Tuning a minibinder against CheB

The target is the chemotaxis response regulator CheB from Oxalobacteraceae, possibly just one domain of it.

Target sequence: MEQLQKIATPSTFTCPECQGTLWELREPQPQRFRCHTGHSFMARILGELQHEKAEDAIWAAVRALQEKEQLFASLAAKATAWLHPGAASEYTQKARQAREQAELLKRVLLA

Starting binder sequence: NNDDEREARRIRRLIRLIQEAGRSFYNGFVNQGDDKAITLQALKALLALLKVIREHRPSAEADRAYDEVARMIEEVKNA

Folding the sequences together gives this model.
């Protein structure tokens, strides 16, 4: 088996399949990485895998904010039904804020 | 050339949008009493994306945005 040191230099990235060091191949194009177990990635694909992890974290935050919006919308409806208009207004505002923050995160995802 | 310039513009737009979102979450916590755990969850997600951006296309703008969001996270944690 050909030694990676002859054809590559170590990078700071880790292989998403095996967690070993990814080595950047010295070939001119396309820019590629390989780990000791033979998993191979183009630079674009490696960036996409890291991006997917960040997107998952953002989607988790969006879900939490949508749940918060639903909670405060329910509380606003109850406060309205019990004739507590100040509380109803405050809950409505908190629901709108959560919705707006979720929409901001969605804009980040779509950029 | 054109593909590289388009990517650079998209990344700069993305960095600015991340900063806008981070400031919104930080201000909501500081000024409006928003939940600490949800604020940290959102800021940490934004920081993870900034880490990917810095690895893909290093820039002073990305470094500044990363430092700003990291500082916000520490302030919220310590509040």
């Amino acid at each position: 088996m050909e030694q990676l040191q002859k054809i590559a230099t170590p990078s700071t990235f880790t292989c998403p399949e095996c967690q070993g060091t990814l080595w950047e191949l010295r070939e001119p194009q396309p820019q590629r990485f390989r780990c000791h177990t033979g998993h191979s990635f183009m630079a674009r694909i490696l960036g996409e895998l890291q991006h997917e992890k960040a997107e998952d974290a953002i989607w988790a935050a969006v879900r939490a904010l949508q749940e918060k919006e639903q909670l405060f919308a329910s509380l606003a409806a109850k406060a309205t039904a019990w004739l507590h208009p100040g509380a109803a207004s405050e809950y409505t505002q908190k629901a709108r804020q959560a919705r707006e923050q979720a929409e901001l995160l969605k804009r980040v995802l779509l950029a | 050339n054109n593909d590289d310039e388009r990517e650079a513009r998209r990344i700069r737009r993305l960095i600015r949008l991340i900063q806008e979102a981070g400031r919104s979450f930080y201000n909501g916590f500081v000024n409006q009493g928003d939940d600490k755990a949800i604020t940290l969850q959102a800021l940490k997600a934004l920081l993870a994306l900034l880490k990917v951006i810095r690895e893909h296309r290093p820039s002073a703008e990305a470094d500044r945005a990363y430092d700003e969001v990291a500082r916000m996270i520490e302030e919220v944690k310590n509040a």

All structures and binding effects described here are predicted by computer rather than measured in the laboratory.

What does F25->A do to the starting binder? Predicted affinity falls sharply. F25, on the binder's first helix, rests against the target's L65, Q101 and L105, and with alanine there the binder has no reliable placement. The starting design seems to need more than a methyl group on this largely nonpolar patch, and it remains the current lead.

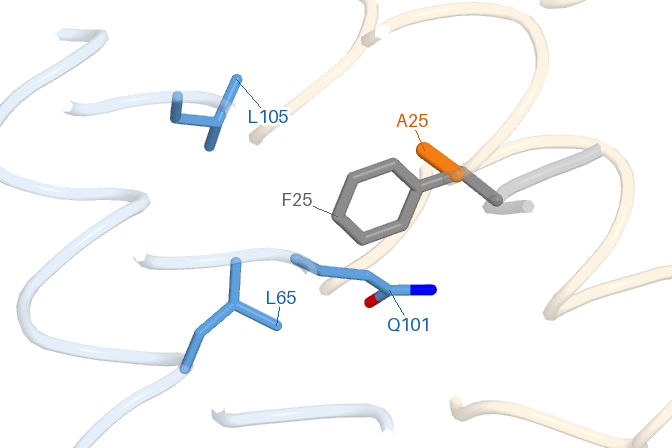
F25->A beside target L65, Q101 and L105, with the old side chain in gray, the new one in orange and target residues in blue. The close-ups each come from a single predicted structure, whose polar contacts are dashed; a bond that most other predictions lack is treated as absent in the text.

How does the binder fare with F25->H and A42->D? The pair is predicted to be very damaging and is dropped. No dependable complex emerges. Histidine brings a more polar ring to the target's L65 and L105, while aspartate puts a charge on the binder's second helix, where A42 grazes target A61. Either could be costly, since burying polar groups means stripping away their water.

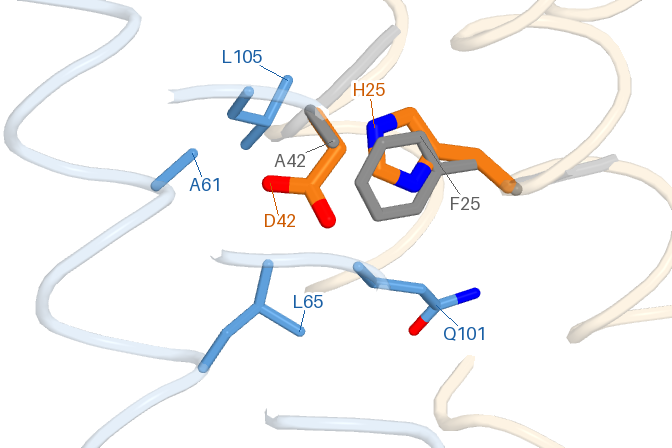
F25->H and A42->D, overlaid on the earlier pose, with target A61, L65, Q101 and L105.

What about L17->W, Q32->H, Q41->V and L49->M together? Predicted affinity decreases steeply, so the current lead stays. In it, binder L17 lies against target R107 and V108, and binder L49 against target A54 and I58. The binder's Q32 and Q41 hydrogen-bond to target Q97 and the backbone of target A60, respectively. The mutant disturbs all these sites and finds no convincing pose, leaving the blame unassigned.

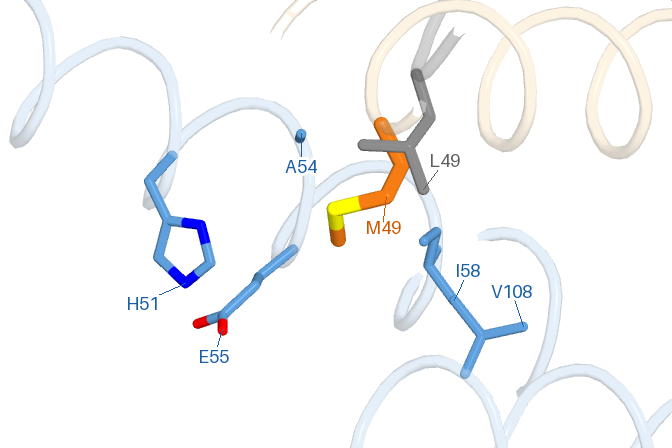
L49->M among target H51, A54, E55, I58 and V108.

Where do S24->F, D34->E, L46->I and A48->L take the design? They are predicted to be harmful and are not kept. Binder S24, A48 and the loop residue D34 only brush the target, while L46 sits against target L105 and V108. Enlarging the first three may cause crowding, and isoleucine's branching may fit differently from leucine's, but the mutant's placement is too uncertain to tell.

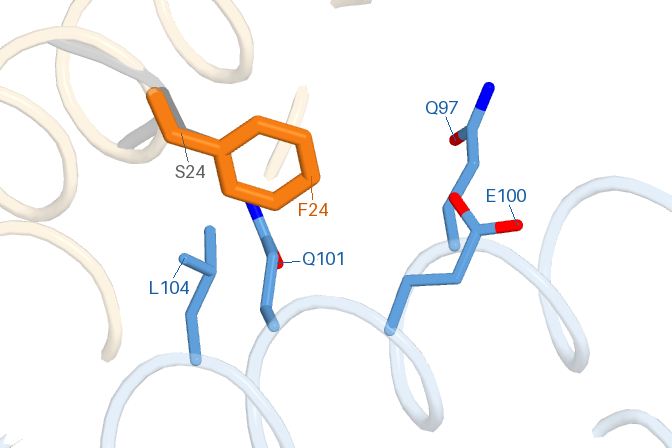
S24->F, overlaid on the earlier pose, near target Q97, E100, Q101 and L104.

What happens with F25->L alone? Predicted affinity rises, and this mutant becomes the current lead. Leucine keeps contact with target Q101 but gives up L65 and L105. Elsewhere, binder A48 settles against target A54 and binder K51 hydrogen-bonds to the backbone of target T12, while binder Q32 loses its bond to target Q97 and binder Q41 its packing with target A61. A smaller but still nonpolar side chain may let the second helix seat better.

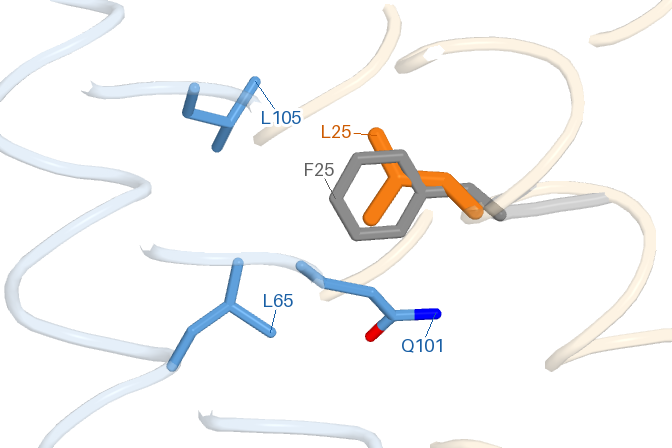
F25->L with target L65, Q101 and L105.

How do L17->M and L49->A compare with that? This combination is predicted to be damaging and is discarded. Binder M17 reaches beyond target R107 to V108 and A111, but A49 hardly reaches target A54 and I58, which leucine covered. Further along the second helix, binder K51, V52 and E55 lose contacts with target T12, Q50 and F13, respectively. Lost nonpolar packing at position 49 is the likelier cause, though it is not tested alone.

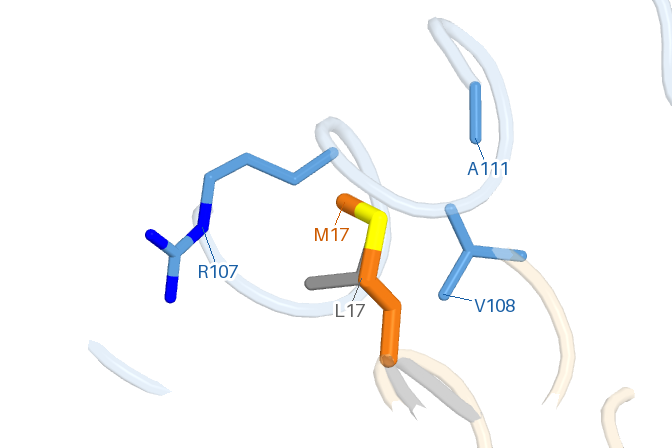
L17->M with target R107, V108 and A111, the old binder overlaid on the new pose.

What comes of pairing I18->T with A48->M? The pair is predicted to be advantageous, and both substitutions enter the current lead. Binder T18 only skims target V108, where isoleucine made firmer contact. Binder M48, however, stretches across target K53, A54 and A57, where alanine met only A54. A long, flexible side chain can lie over small alanines and the hydrocarbon stem of a lysine, which plausibly explains the gain, although the two effects are not separated.

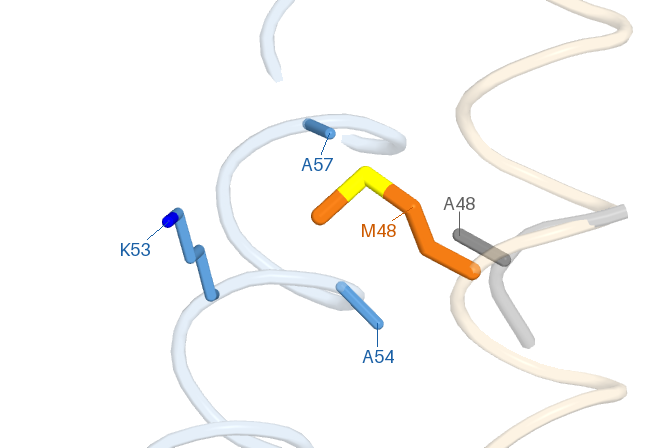
A48->M with target K53, A54 and A57.

What is the effect of E20->A with K51->R? They are predicted to be harmless, with no real gain, and the current lead is retained. Binder E20 lies on target L104 and forms a salt bridge with target R107; alanine loses the bridge and most of the packing. Binder R51 still hydrogen-bonds to target T12 and lies against T12 and F13, much as lysine does. The salt bridge appears dispensable, unless other changes, such as a new contact between binder L46 and target I58, offset it.

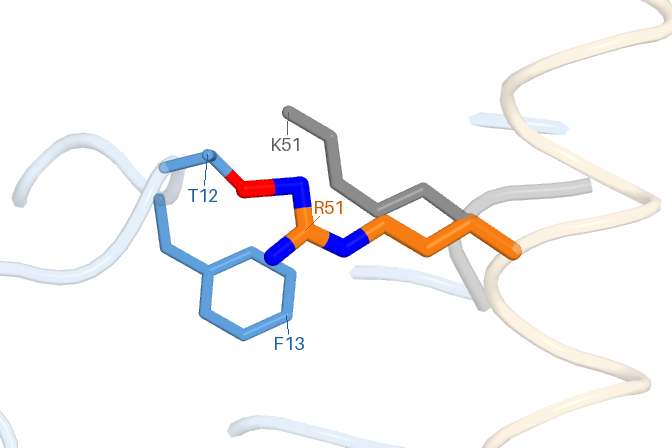
K51->R beside target T12 and F13.

And if the substitutions are L25->I and M48->A? Predicted affinity decreases, and neither is adopted. Binder I25 adds target L105 to its contact with Q101. Binder A48, though, retreats to target A54 alone, and binder K51 loses its packing with target F13. This supports the idea that methionine's reach matters, although isoleucine may share responsibility.

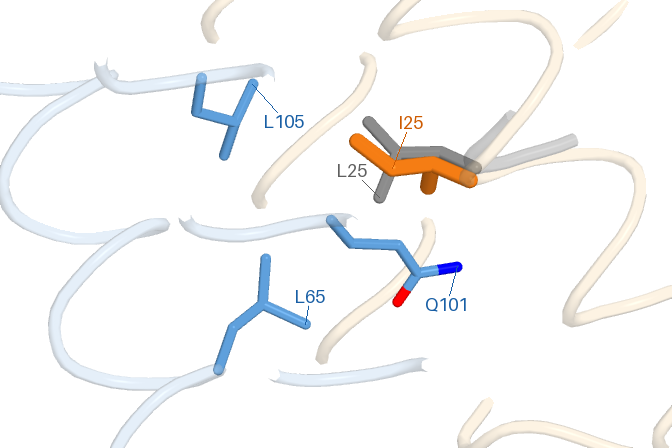
L25->I with target L65, Q101 and L105.

How does a mutant with G22->A, L25->V, E55->G and H56->R perform? Predicted affinity increases, making it the current lead. Binder V25 still meets target Q101, A22 makes no lasting contact, G55 gives up glutamate's contact with target F13, and R56 just brushes target H51. Binder A21, Q41 and L46 gain packing with target L104, A61 and I58, respectively, while the salt bridge from binder E20 to target R107 disappears. Alanine may steady the first helix better than glycine, and valine may allow a closer approach, but no one substitution can be credited.

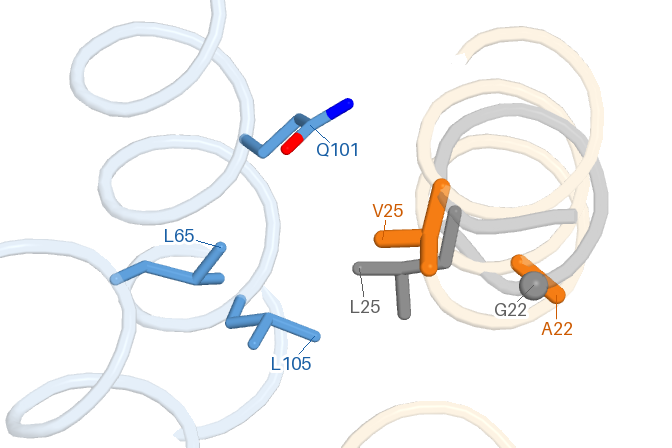
L25->V and G22->A with target L65, Q101 and L105.

What does R56->K change? It is predicted to be tolerated, leaving the current lead in place. Lysine keeps the positive charge but loses arginine's faint contact with target H51, which suggests that this contact contributes little.

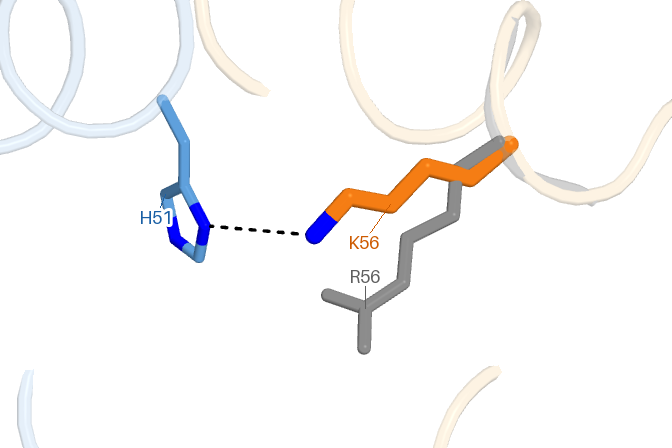
R56->K near target H51.

What follows from T18->Y and M48->V? Predicted affinity falls, and the mutant is set aside. Binder Y18 makes fuller contact with target V108, but the short, branched V48 reaches only target A54. The whole binder also shifts: its L14 leaves target V108 as its L17 arrives there, V25 trades target Q101 for L105, and Q32 hydrogen-bonds to target K68 instead of K94. Shortening position 48 again accompanies a loss, though the bulky tyrosine could also drive the movement.

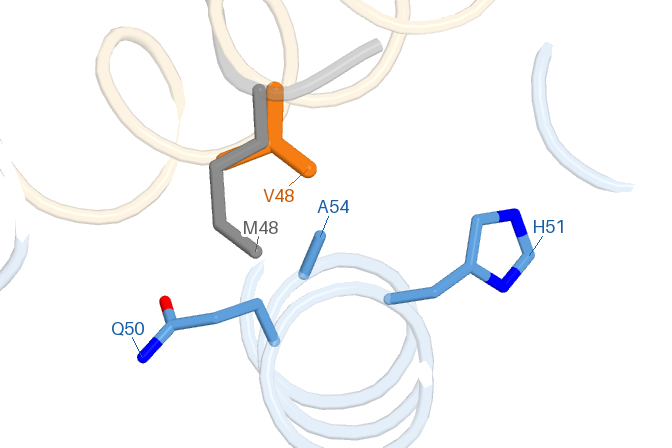
M48->V with target Q50, H51 and A54, the old binder overlaid on the new pose.

How does the current lead respond to V25->A? The substitution is predicted to be harmless, but brings no advantage and is not carried forward. Alanine only grazes target Q101, and binder L46 loses contact with target I58. Recall that alanine here is predicted to be very damaging in the starting design. The interface has probably come to rely on other residues, such as binder M48, so the value of a side chain depends on the design around it.

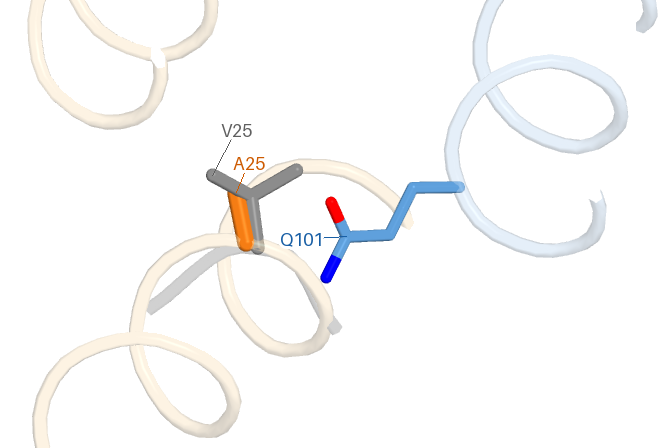
V25->A beside target Q101.

What do T18->V, S24->E, M48->Q and V52->T do together? They are predicted to be severely harmful and are rejected. In the current lead, binder T18 skims target V108, S24 has a backbone hydrogen bond with target Q101, M48 covers target K53, A54 and A57, and V52 lies against target Q50 and H51. The mutant has no trustworthy pose. Glutamine and threonine resemble the side chains they replace in size but are more polar, which may weaken packing; the new charge at position 24 is another suspect.

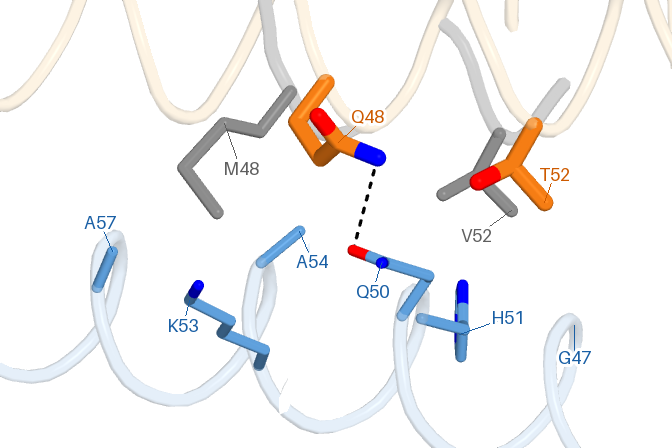
M48->Q and V52->T with target G47, Q50, H51, K53, A54 and A57.

What about R10->M, E20->V, V25->T and V52->T? Predicted affinity falls a long way, and the current lead stands. There, binder R10 brushes target A111, E20 rests on target L104, V25 on target Q101, and V52 on target Q50 and H51. The mutant cannot be placed with any assurance. Each threonine swaps a contacting valine's methyl for a hydroxyl, which may lack a partner. V52->T features in both this mutant and the previous one, making it suspect without isolating it.

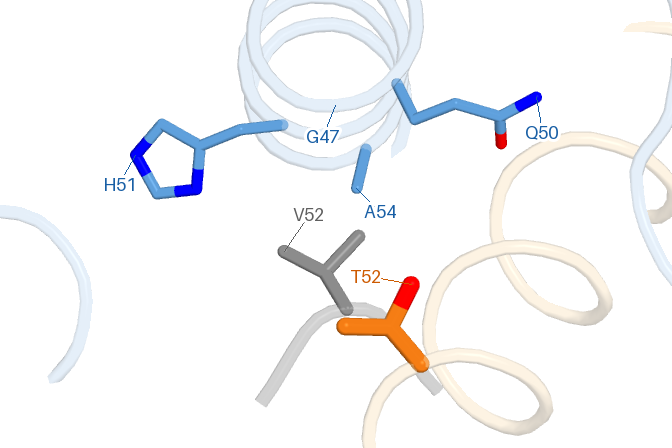
V52->T with target G47, Q50, H51 and A54.

How do I38->D and Q41->L fare? The pair is predicted to be tolerated, without displacing the current lead. Binder position 38 exchanges nonpolar contact with target L65 for a salt bridge to target K68, and binder L41 meets target A61 as glutamine does. The charge pair may make up for the lost packing, suggesting that this spot accepts either kind of chemistry.

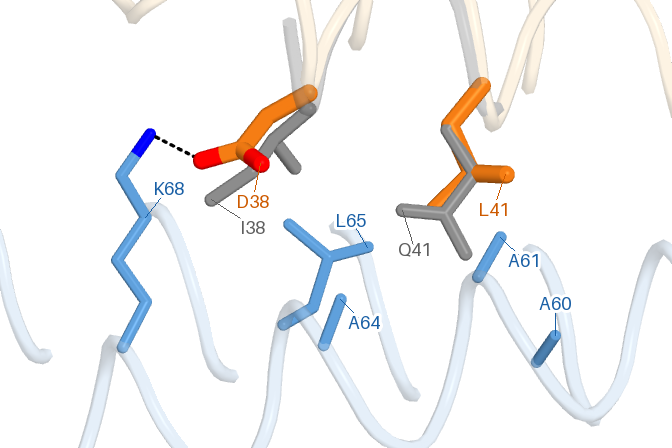
Q41->L and I38->D with target A60, A61, A64, L65 and K68.

The best design overall therefore carries I18->T, G22->A, F25->V, A48->M, E55->G and H56->R. Its predicted affinity is far higher than the starting binder's, and its interface is modelled with confidence.

Final binder sequence: NNDDEREARRIRRLIRLTQEAARSVYNGFVNQGDDKAITLQALKALLMLLKVIRGRRPSAEADRAYDEVARMIEEVKNA

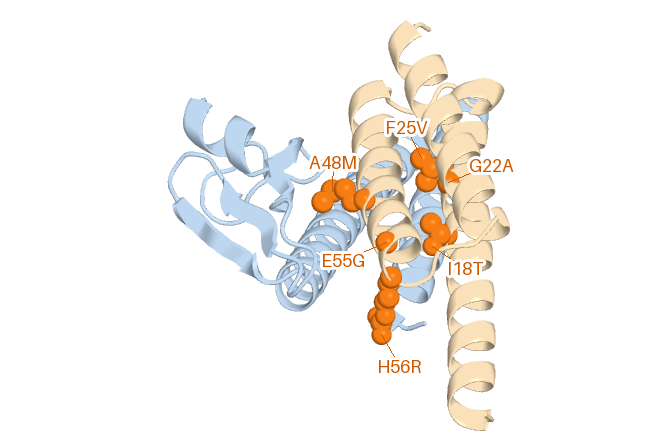
The final complex, with the target in pale blue, the binder in pale orange and side chains that differ from the start as orange spheres.

The predictions favor a binder whose second helix lays nonpolar side chains along the target's helical face. Binder A45, L46 and L49 together cover target A54, A57, I58, L105 and V108. A long methionine at binder position 48 spans target K53, A54 and A57, and binder V52 meets target Q50 and H51. On the first helix, binder L14 meets target V108, and E20 and A21 meet target L104. Position 25 does best with a modest aliphatic side chain against target Q101, with alanine sufficing only in the improved design.

Polar contacts complete the modelled interface. Binder D34 forms a salt bridge with target K68 and hydrogen-bonds to Q97 and Q101, binder S24 and Q32 make backbone hydrogen bonds with target Q101 and K94, respectively, and lysine or arginine at binder position 51 engages target T12 and F13. There appears to be latitude at binder positions 38, 41 and 56, and little need for a salt bridge to target R107. The predictions argue against shortening binder positions 48 and 49, and against adding polarity at 25, 42, 48 or 52, though these warnings all come from mutants with several substitutions.